# Fitting a helical minibinder to TsaE

A surface that mixes oily side chains, exposed backbone and charged groups poses an awkward chemical problem. A binder has to cover the nonpolar parts while offering partners to any polar groups it cuts off from water. The site considered here, on the tRNA threonylcarbamoyladenosine biosynthesis protein TsaE from Oceanithermus, spread such a mixture across loops, strands and helices.

Target sequence: MIRLHDEDATARLARALARRLPPGAVVLLSGPMGAGKTTLVRHLAQALGFRGRVTSPTYTLMHTYPTPAGTLLHVDVYRLPDPRSLWDLGLEDAMAGARLTLIEWGRPQDFEADVLVELEPDGEARRARLEALRPELEPLLAEIAREAGPDGAPD

Starting minibinder, 94 residues: SNEGTAEEFQAFADLVRAEVEANEGVDTPRTRRLRKLFLLFEMALAALREDIAALKEAKEEGSPVDIEAARQNIALDISILSRLYKKLVEVLNQ

Modelled complex:
């Protein structure tokens, strides 16, 4: 469990994820409304070098950020009764072209993903838990958590 | 034009909406698929309109990065709408 005391801590987590996750990694973002999922997406886009305006589009199922490090694909399945419908809409092709794919509200049973990031409110702060959905990634996530933690060393 | 394209998808959405409303309360595999695909179509069309607006704002600000992002997302929206259009036509012909 990583304590995210402020937005700088969220940015540090985002930088660690962007730096360490392999190309094409698929990350599920879970947590209640307002837990910081979209904020983490913004910081991830920035960590990959995107300098444009990051927004929270109301109706977008799939949204891209063209970064110097490659495309960040942001998917939000909150409004979908069956999120697997996205496969018919070209999700596989979009993911194949992405440096990183982030799926808000996605569950492991619905998607073949690599990492689950669980965000929770913690008073005025947040907490993040990283779970490897592929066991070979456990050491990598331990490194990410150490870099992002409140007692972690700078890169 | 992107606005013309959105108007064409809107006209199709209006046609599909009439079919959805004509089948209100009817629960078959066909009507369930029709409602599911139409929901996705409406969301993608709304996203297209948001991205068209974002492109106009990016051009007014003179931001090349935001122009590129908006164009890529418009292309993605149109791709999604085109796939949904084909699937909806198939359902309508059942």
């Amino acid at each position: 469990m990583i304590r995210l005391h402020d937005e700088d801590a969220t940015a540090r987590l985002a930088r660690a994820l962007a730096r360490r996750l392999p190309p094409g990694a698929v990350v599920l973002l879970s947590g209640p409304m307002g837990a910081g999922k979209t904020t983490l997406v913004r910081h991830l886009a920035q960590a990959l070098g995107f300098r444009g305006r990051v927004t929270s589009p109301t109706y977008t199922l799939m949204h891209t950020y063209p970064t110097p490090a490659g495309t960040l694909l942001h998917v939000d399945v909150y409004r979908l009764p069956d999120p697997r419908s996205l496969w018919d809409l070209g999700l596989e092709d979009a993911m194949a072209g992405a440096r990183l794919t982030l799926i808000e509200w996605g569950r492991p049973q619905d998607f073949e993903a690599d990492v689950l990031v669980e965000l929770e409110p913690d008073g005025e702060a947040r907490r993040a838990r990283l779970e490897a959905l592929r066991p070979e990634l456990e050491p990598l996530l331990a490194e990410i958590a150490r870099e992002a933690g409140p007692d972690g060393a700078p890169d | 034009s992107n606005e013309g394209t959105a108007e064409e998808f809107q006209a199709f959405a209006d046609l599909v909406r009439a079919e959805v409303e004509a089948n209100e309360g009817v629960d078959t595999p066909r009507t369930r698929r029709l409602r599911k695909l139409f929901l996705l179509f409406e969301m993608a069309l709304a996203a297209l309109r948001e991205d068209i607006a974002a492109l106009k704002e990016a051009k007014e600000e003179g931001s090349p990065v935001d122009i590129e992002a908006a164009r890529q997302n418009i292309a993605l929206d149109i791709s999604i709408l085109s796939r949904l259009y084909k699937k909806l036509v198939e359902v309508l012909n059942q």

The binder met this surface with its second and third helices. Each step tested one substitution against the parent sequence, meaning the best design up to that point. All structures and effects came from comparing computed models of the complex, and nothing was measured.

## 1. L to D at position 84

With L to D at position 84, affinity for the target was predicted to fall sharply. In the parent sequence, L84 on helix 3 lay against the target's L89, whereas the variant could not be placed reliably. Aspartate probably failed because it put a water-loving charge where two leucines had met.

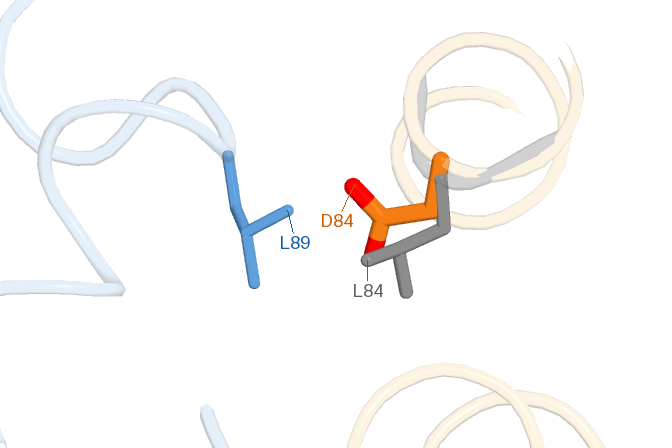
L to D at position 84, overlaid on the parent's pose near target L89, with the old side chain gray, the new one orange and the target residue blue. The close-ups each come from a single predicted structure, whose polar contacts are dashed; the description keeps to bonds found in a majority of the models.

## 2. R to W at position 83

R to W at position 83 was evaluated for its effect on binding, and the prediction was strongly unfavorable. From helix 3, R83 had touched target L89 and G90 and formed a salt bridge with D93. With tryptophan, no dependable binding arrangement emerged. A broad, rigid ring may have been unable to follow the path of the flexible, charged arginine.

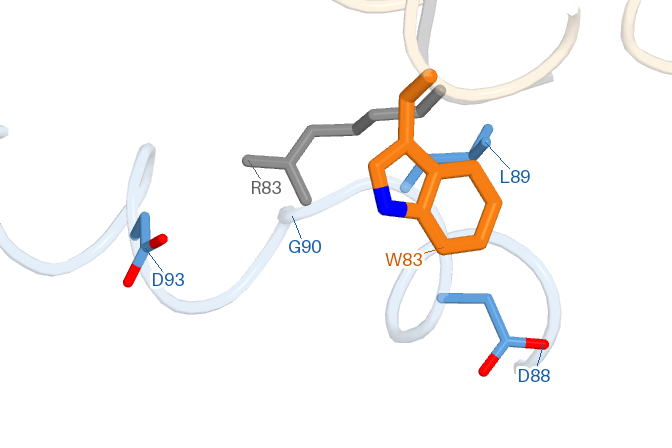
R to W at position 83, beside target D88, L89, G90 and D93.

## 3. I to W at position 80

What I to W at position 80 produced was much weaker predicted binding. I80 on helix 3 had nestled against target M62 and L89, and tryptophan reached L61 and L86 as well. Elsewhere, binder E50 gained a hydrogen bond to target T60, and binder R83 gained one to the L89 backbone while losing touch with G90. These added contacts did not explain the drop, though the large ring may have crowded the fit.

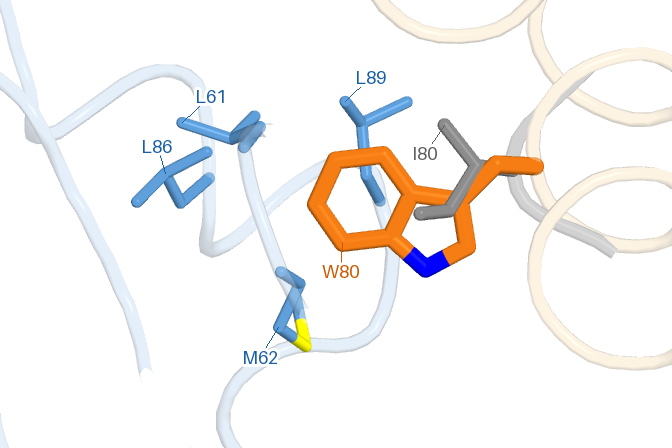
I to W at position 80, among target L61, M62, L86 and L89.

## 4. Q to S at position 72

Q to S at position 72 left the binder holding the target about as tightly in the model. Glutamine on helix 3 had rested on target P66, while the shorter serine only grazed T64. The glutamine's contact apparently contributed little, and with no gain the parent sequence was kept.

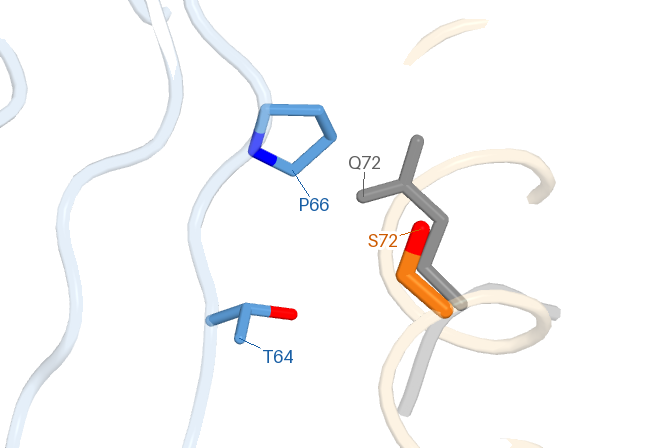
Q to S at position 72, near target T64 and P66.

## 5. L to V at position 76

When L to V at position 76 was set against the parent sequence, the advantage in predicted binding went to the parent. Both residues reached target M62 from helix 3. Valine is shorter and less comfortable in a helix, so it may have covered the methionine less well or unsettled the local backbone.

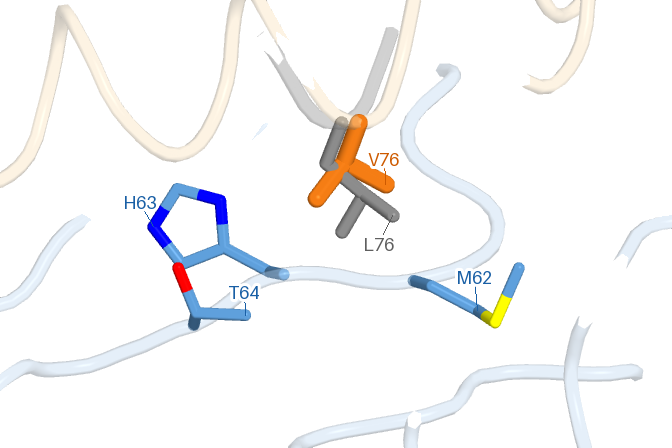
L to V at position 76, alongside target M62, H63 and T64.

## 6. E to R at position 50

The variant with E to R at position 50 was predicted to engage the target about as strongly as the parent sequence. On helix 2, glutamate had hydrogen-bonded to the backbone of target T58 and touched Y59; arginine bonded to T60 instead. Binder L40 also gained contact with target L61, while binder A46 left Y59. The exchanges seemed to balance, and glutamate stayed.

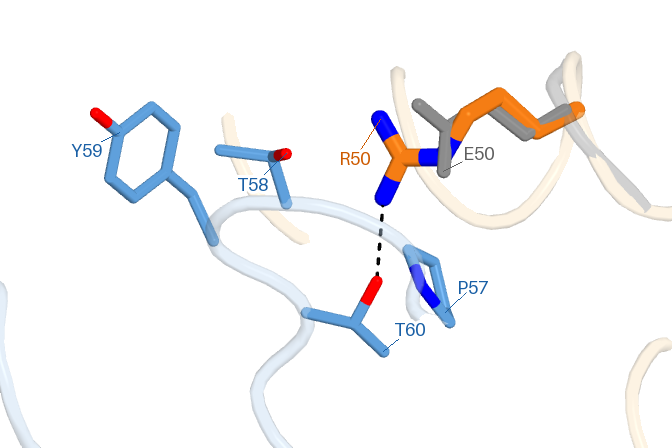
E to R at position 50, beside target P57, T58, Y59 and T60.

## 7. A to K at position 46

With A to K at position 46, computed affinity stayed roughly where it was. Alanine and lysine both met target Y59 from helix 2. The position seemed to have room for a longer side chain but offered no evident partner for its charge, and lysine was not adopted.

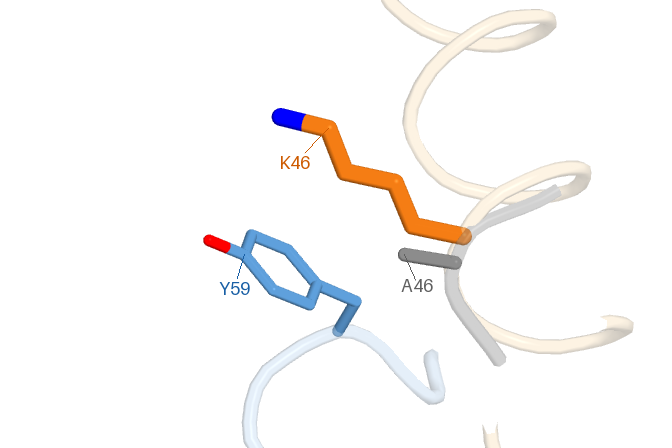
A to K at position 46, next to target Y59.

## 8. E to Q at position 68

For E to Q at position 68, the predicted effect on binding was neutral. This helix 3 residue touched target P66 with or without its charge, which suggested that the charge mattered little. Binder Q72 gained a hydrogen bond to target T64, and binder E50 lost contact with Y59. The parent sequence remained unchanged.

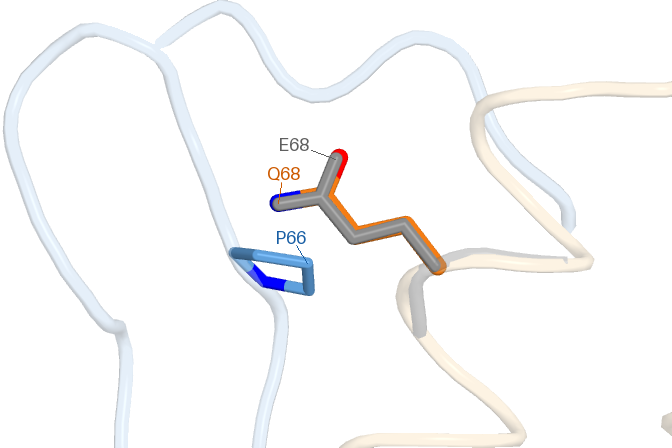
E to Q at position 68, next to target P66.

## 9. K to M at position 87

K to M at position 87 produced tighter predicted binding. Both side chains leaned on target D88 from helix 3, and binder E50 lost its contact with target Y59, so the contacts gave no clear reason for the gain. Lysine had formed no salt bridge with D88, and an uncharged chain may have been cheaper to shield from water. M87 was carried forward.

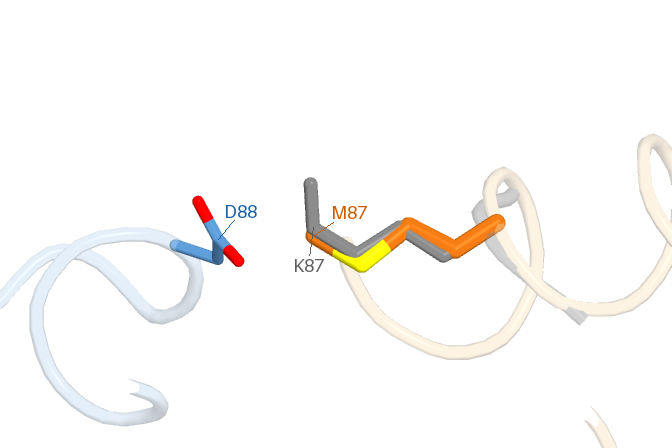
K to M at position 87, next to target D88.

## 10. R to K at position 83

R to K at position 83 was expected to leave the binder attached about as tightly as the new parent sequence. Lysine kept the contact with target L89 but gave up G90 and the salt bridge to D93. That bridge therefore looked dispensable when a long, flexible, positive side chain remained. Arginine was retained.

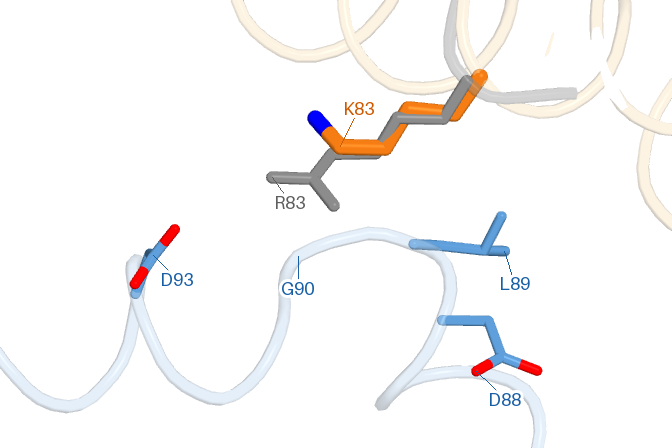
R to K at position 83, beside target D88, L89, G90 and D93.

## 11. N to L at position 73

Between N to L at position 73 and the parent sequence, predicted binding favored the parent by a wide margin. N73 on helix 3 had hydrogen-bonded to target H63 and T64, including the T64 backbone. The variant had no trustworthy placement. Leucine is similar in size but cannot make those bonds, so it probably left the target's polar groups without a partner.

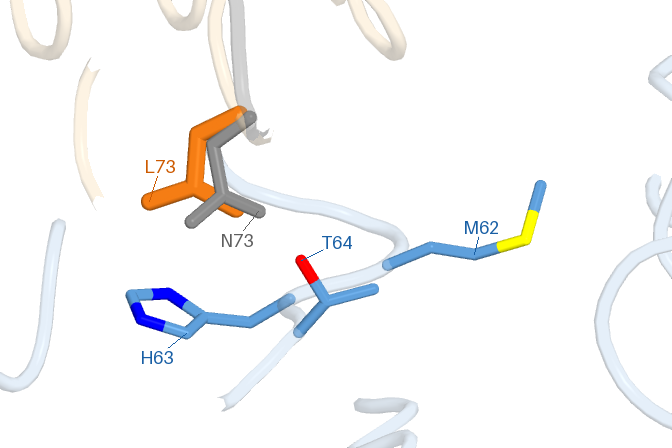
N to L at position 73, alongside target M62, H63 and T64.

## 12. V to T at position 65

The variant with V to T at position 65 engaged the target less strongly than the parent sequence in the model. Either residue reached target F50 and G52 from helix 3. Threonine has nearly valine's shape, with a hydroxyl replacing a methyl, so the likely cost was added polarity beside the phenylalanine ring.

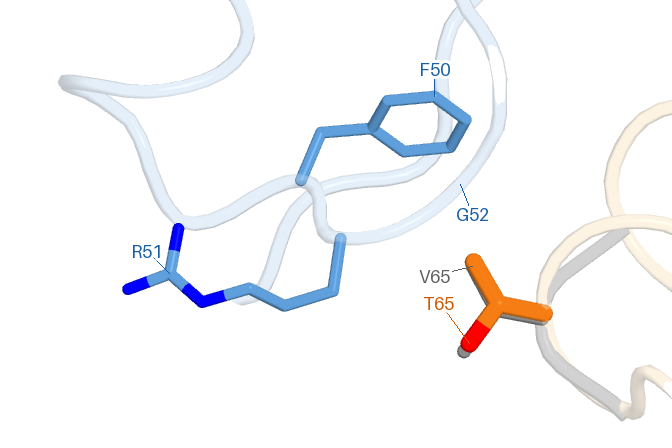
V to T at position 65, near target F50, R51 and G52.

## 13. Q to M at position 72

With Q to M at position 72, affinity was predicted to increase. Methionine rested on target P66, just as glutamine had. Since serine had done as well as glutamine, the gain plausibly came from giving the proline ring a nonpolar neighbor, which neither polar residue supplied. M72 joined M87 in the parent sequence.

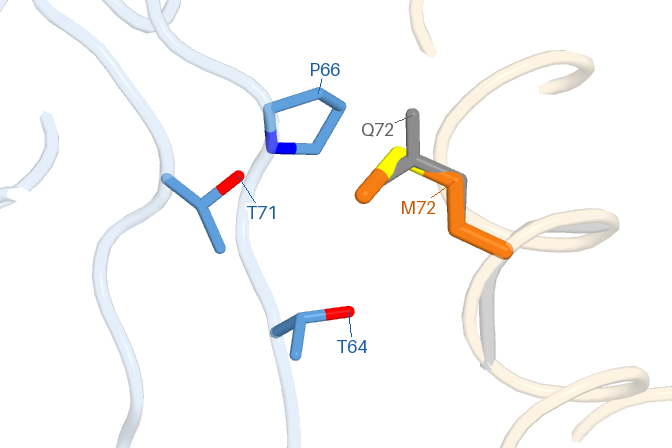
Q to M at position 72, near target T64, P66 and T71.

## 14. D to G at position 51

D to G at position 51 was assessed for binding, and the computed verdict was neutral. Aspartate on helix 2 had only brushed target H63, and glycine made no lasting contact, although binder M43 picked up target L80. The position appeared peripheral, and the substitution was not kept.

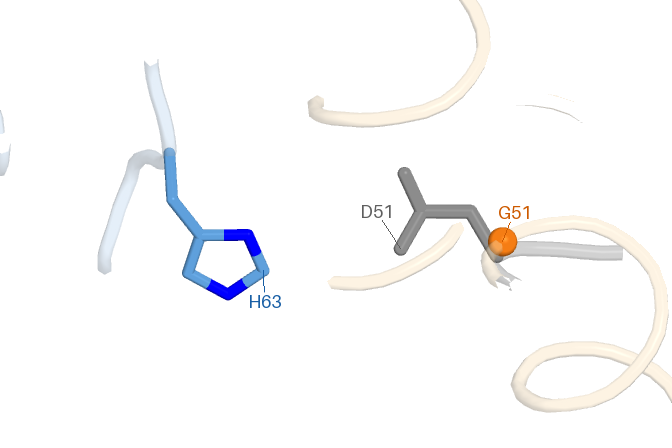
D to G at position 51, near target H63.

## 15. N to Y at position 73

What N to Y at position 73 produced was far weaker predicted binding. Asparagine had held target H63 and T64 through hydrogen bonds, but the tyrosine variant settled into no convincing arrangement. Tyrosine can form hydrogen bonds too, though only at the tip of a bulky ring. Together with the leucine result, this suggested a need for both polarity and short reach.

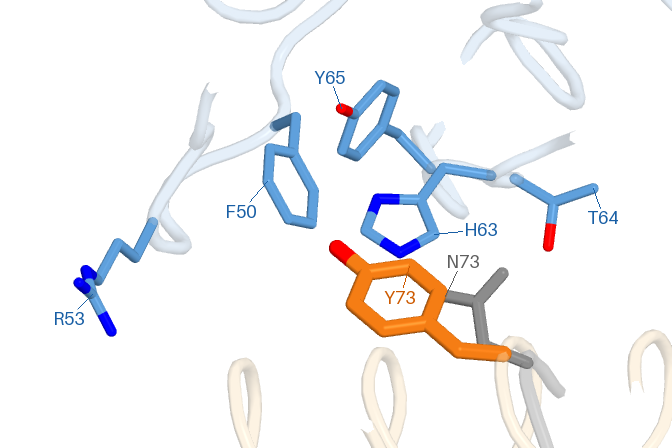
N to Y at position 73, among target F50, R53, H63, T64 and Y65.

## 16. R to H at position 83

R to H at position 83 was predicted to leave the binder holding on less tightly. Histidine touched target D88 and L89, without arginine's links to G90 and D93. On helix 2, K36 lost its salt bridge to target D82 and hydrogen bond to S85, A47 left target T60, and L40 gained target L80. Since lysine had managed without D93, histidine's shorter, mostly neutral side chain and these wider shifts seemed the likelier causes.

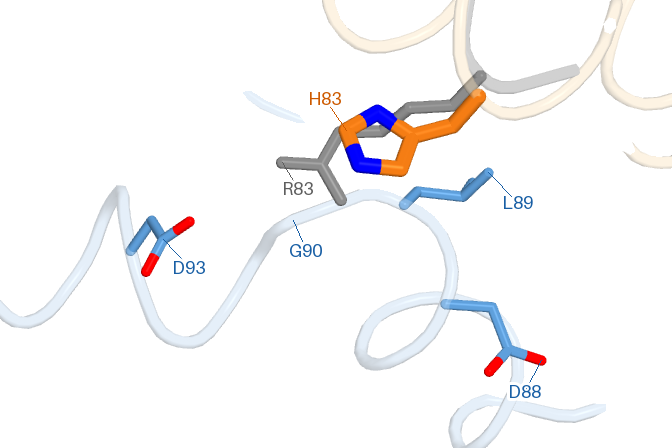
R to H at position 83, beside target D88, L89, G90 and D93.

## 17. D to K at position 77

When D to K at position 77 was compared with the parent sequence, the advantage in predicted binding went to the variant. Aspartate on helix 3 had made no consistent contact, whereas lysine hydrogen-bonded to target H63 and the backbone of M62. Its length and hydrogen-donating amine probably made this possible.

Helix 2 contacts changed too: M43 gained target L80, E50 settled against target T58, A47 traded target T60 for Y59, and K36 lost its hydrogen bond to target S85. K77 was carried forward.

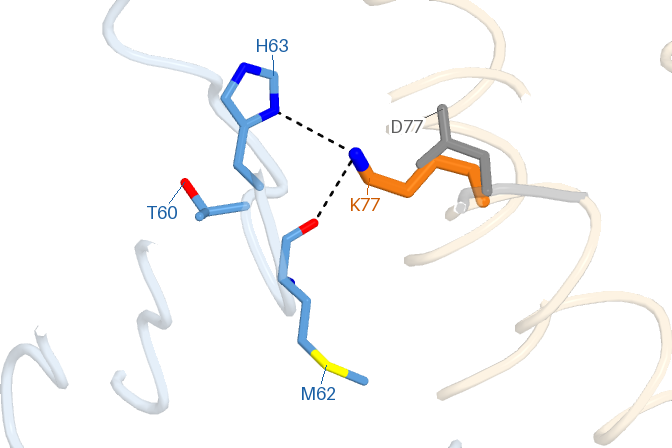
D to K at position 77, alongside target T60, M62 and H63.

## 18. R to H at position 83, with K77 present

The variant with R to H at position 83, now made alongside K77, was predicted to engage the target far less strongly than the parent sequence. Histidine kept contact with target L89 and G90 and bonded to the D88 backbone, but lacked the salt bridge to D93.

Binder K36 gained contact with target P81 and a salt bridge to D88, which binder L37 also reached. Meanwhile, binder M43 and A47 lost target L80 and Y59 respectively, and binder E50 lost a hydrogen bond to T58. In both backgrounds, histidine seemed to disturb how helix 2 sat.

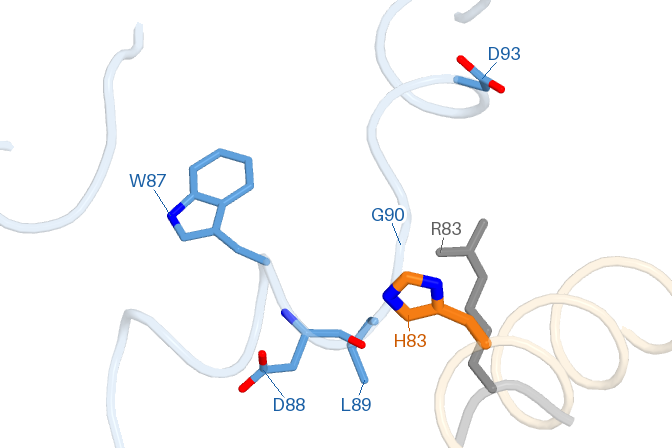
R to H at position 83, beside target W87, D88, L89, G90 and D93.

## What this target wants from a binder

The best design combined M72, K77 and M87, all on helix 3, and its predicted binding was far better than that of the start.

Final sequence: SNEGTAEEFQAFADLVRAEVEANEGVDTPRTRRLRKLFLLFEMALAALREDIAALKEAKEEGSPVDIEAARMNIALKISILSRLYKMLVEVLNQ

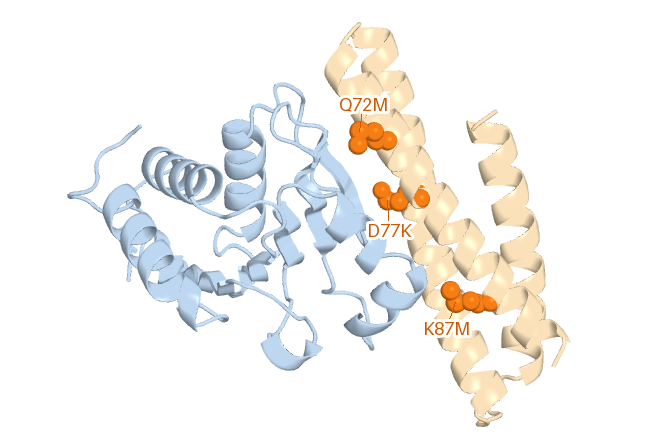
The whole final complex, with the target pale blue, the binder pale orange and the side chains that differ from the start as orange spheres.

The predictions favored a binder whose helix 3 matched the target patch by patch. The target strand from M62 to T64 called for hydrogen-bonding partners of suitable reach: a compact asparagine at binder position 73 and a long lysine at 77. Around them, nonpolar side chains did best, with V65 against target F50, M72 against P66, L76 and I80 against M62, and I80 and L84 against L89. Position 83 favored a long, positive residue, either arginine or lysine, and position 87 favored methionine over lysine. Binder positions 46, 50, 51 and 68 tolerated the substitutions tried.

The same predictions argued against rings at binder positions 73, 80 and 83, a nonpolar residue at 73, a shorter side chain at 76, a hydroxyl at 65 and a negative charge at 84. They favored side chains whose size and polarity suited the local surface, even over ones that touched more of it.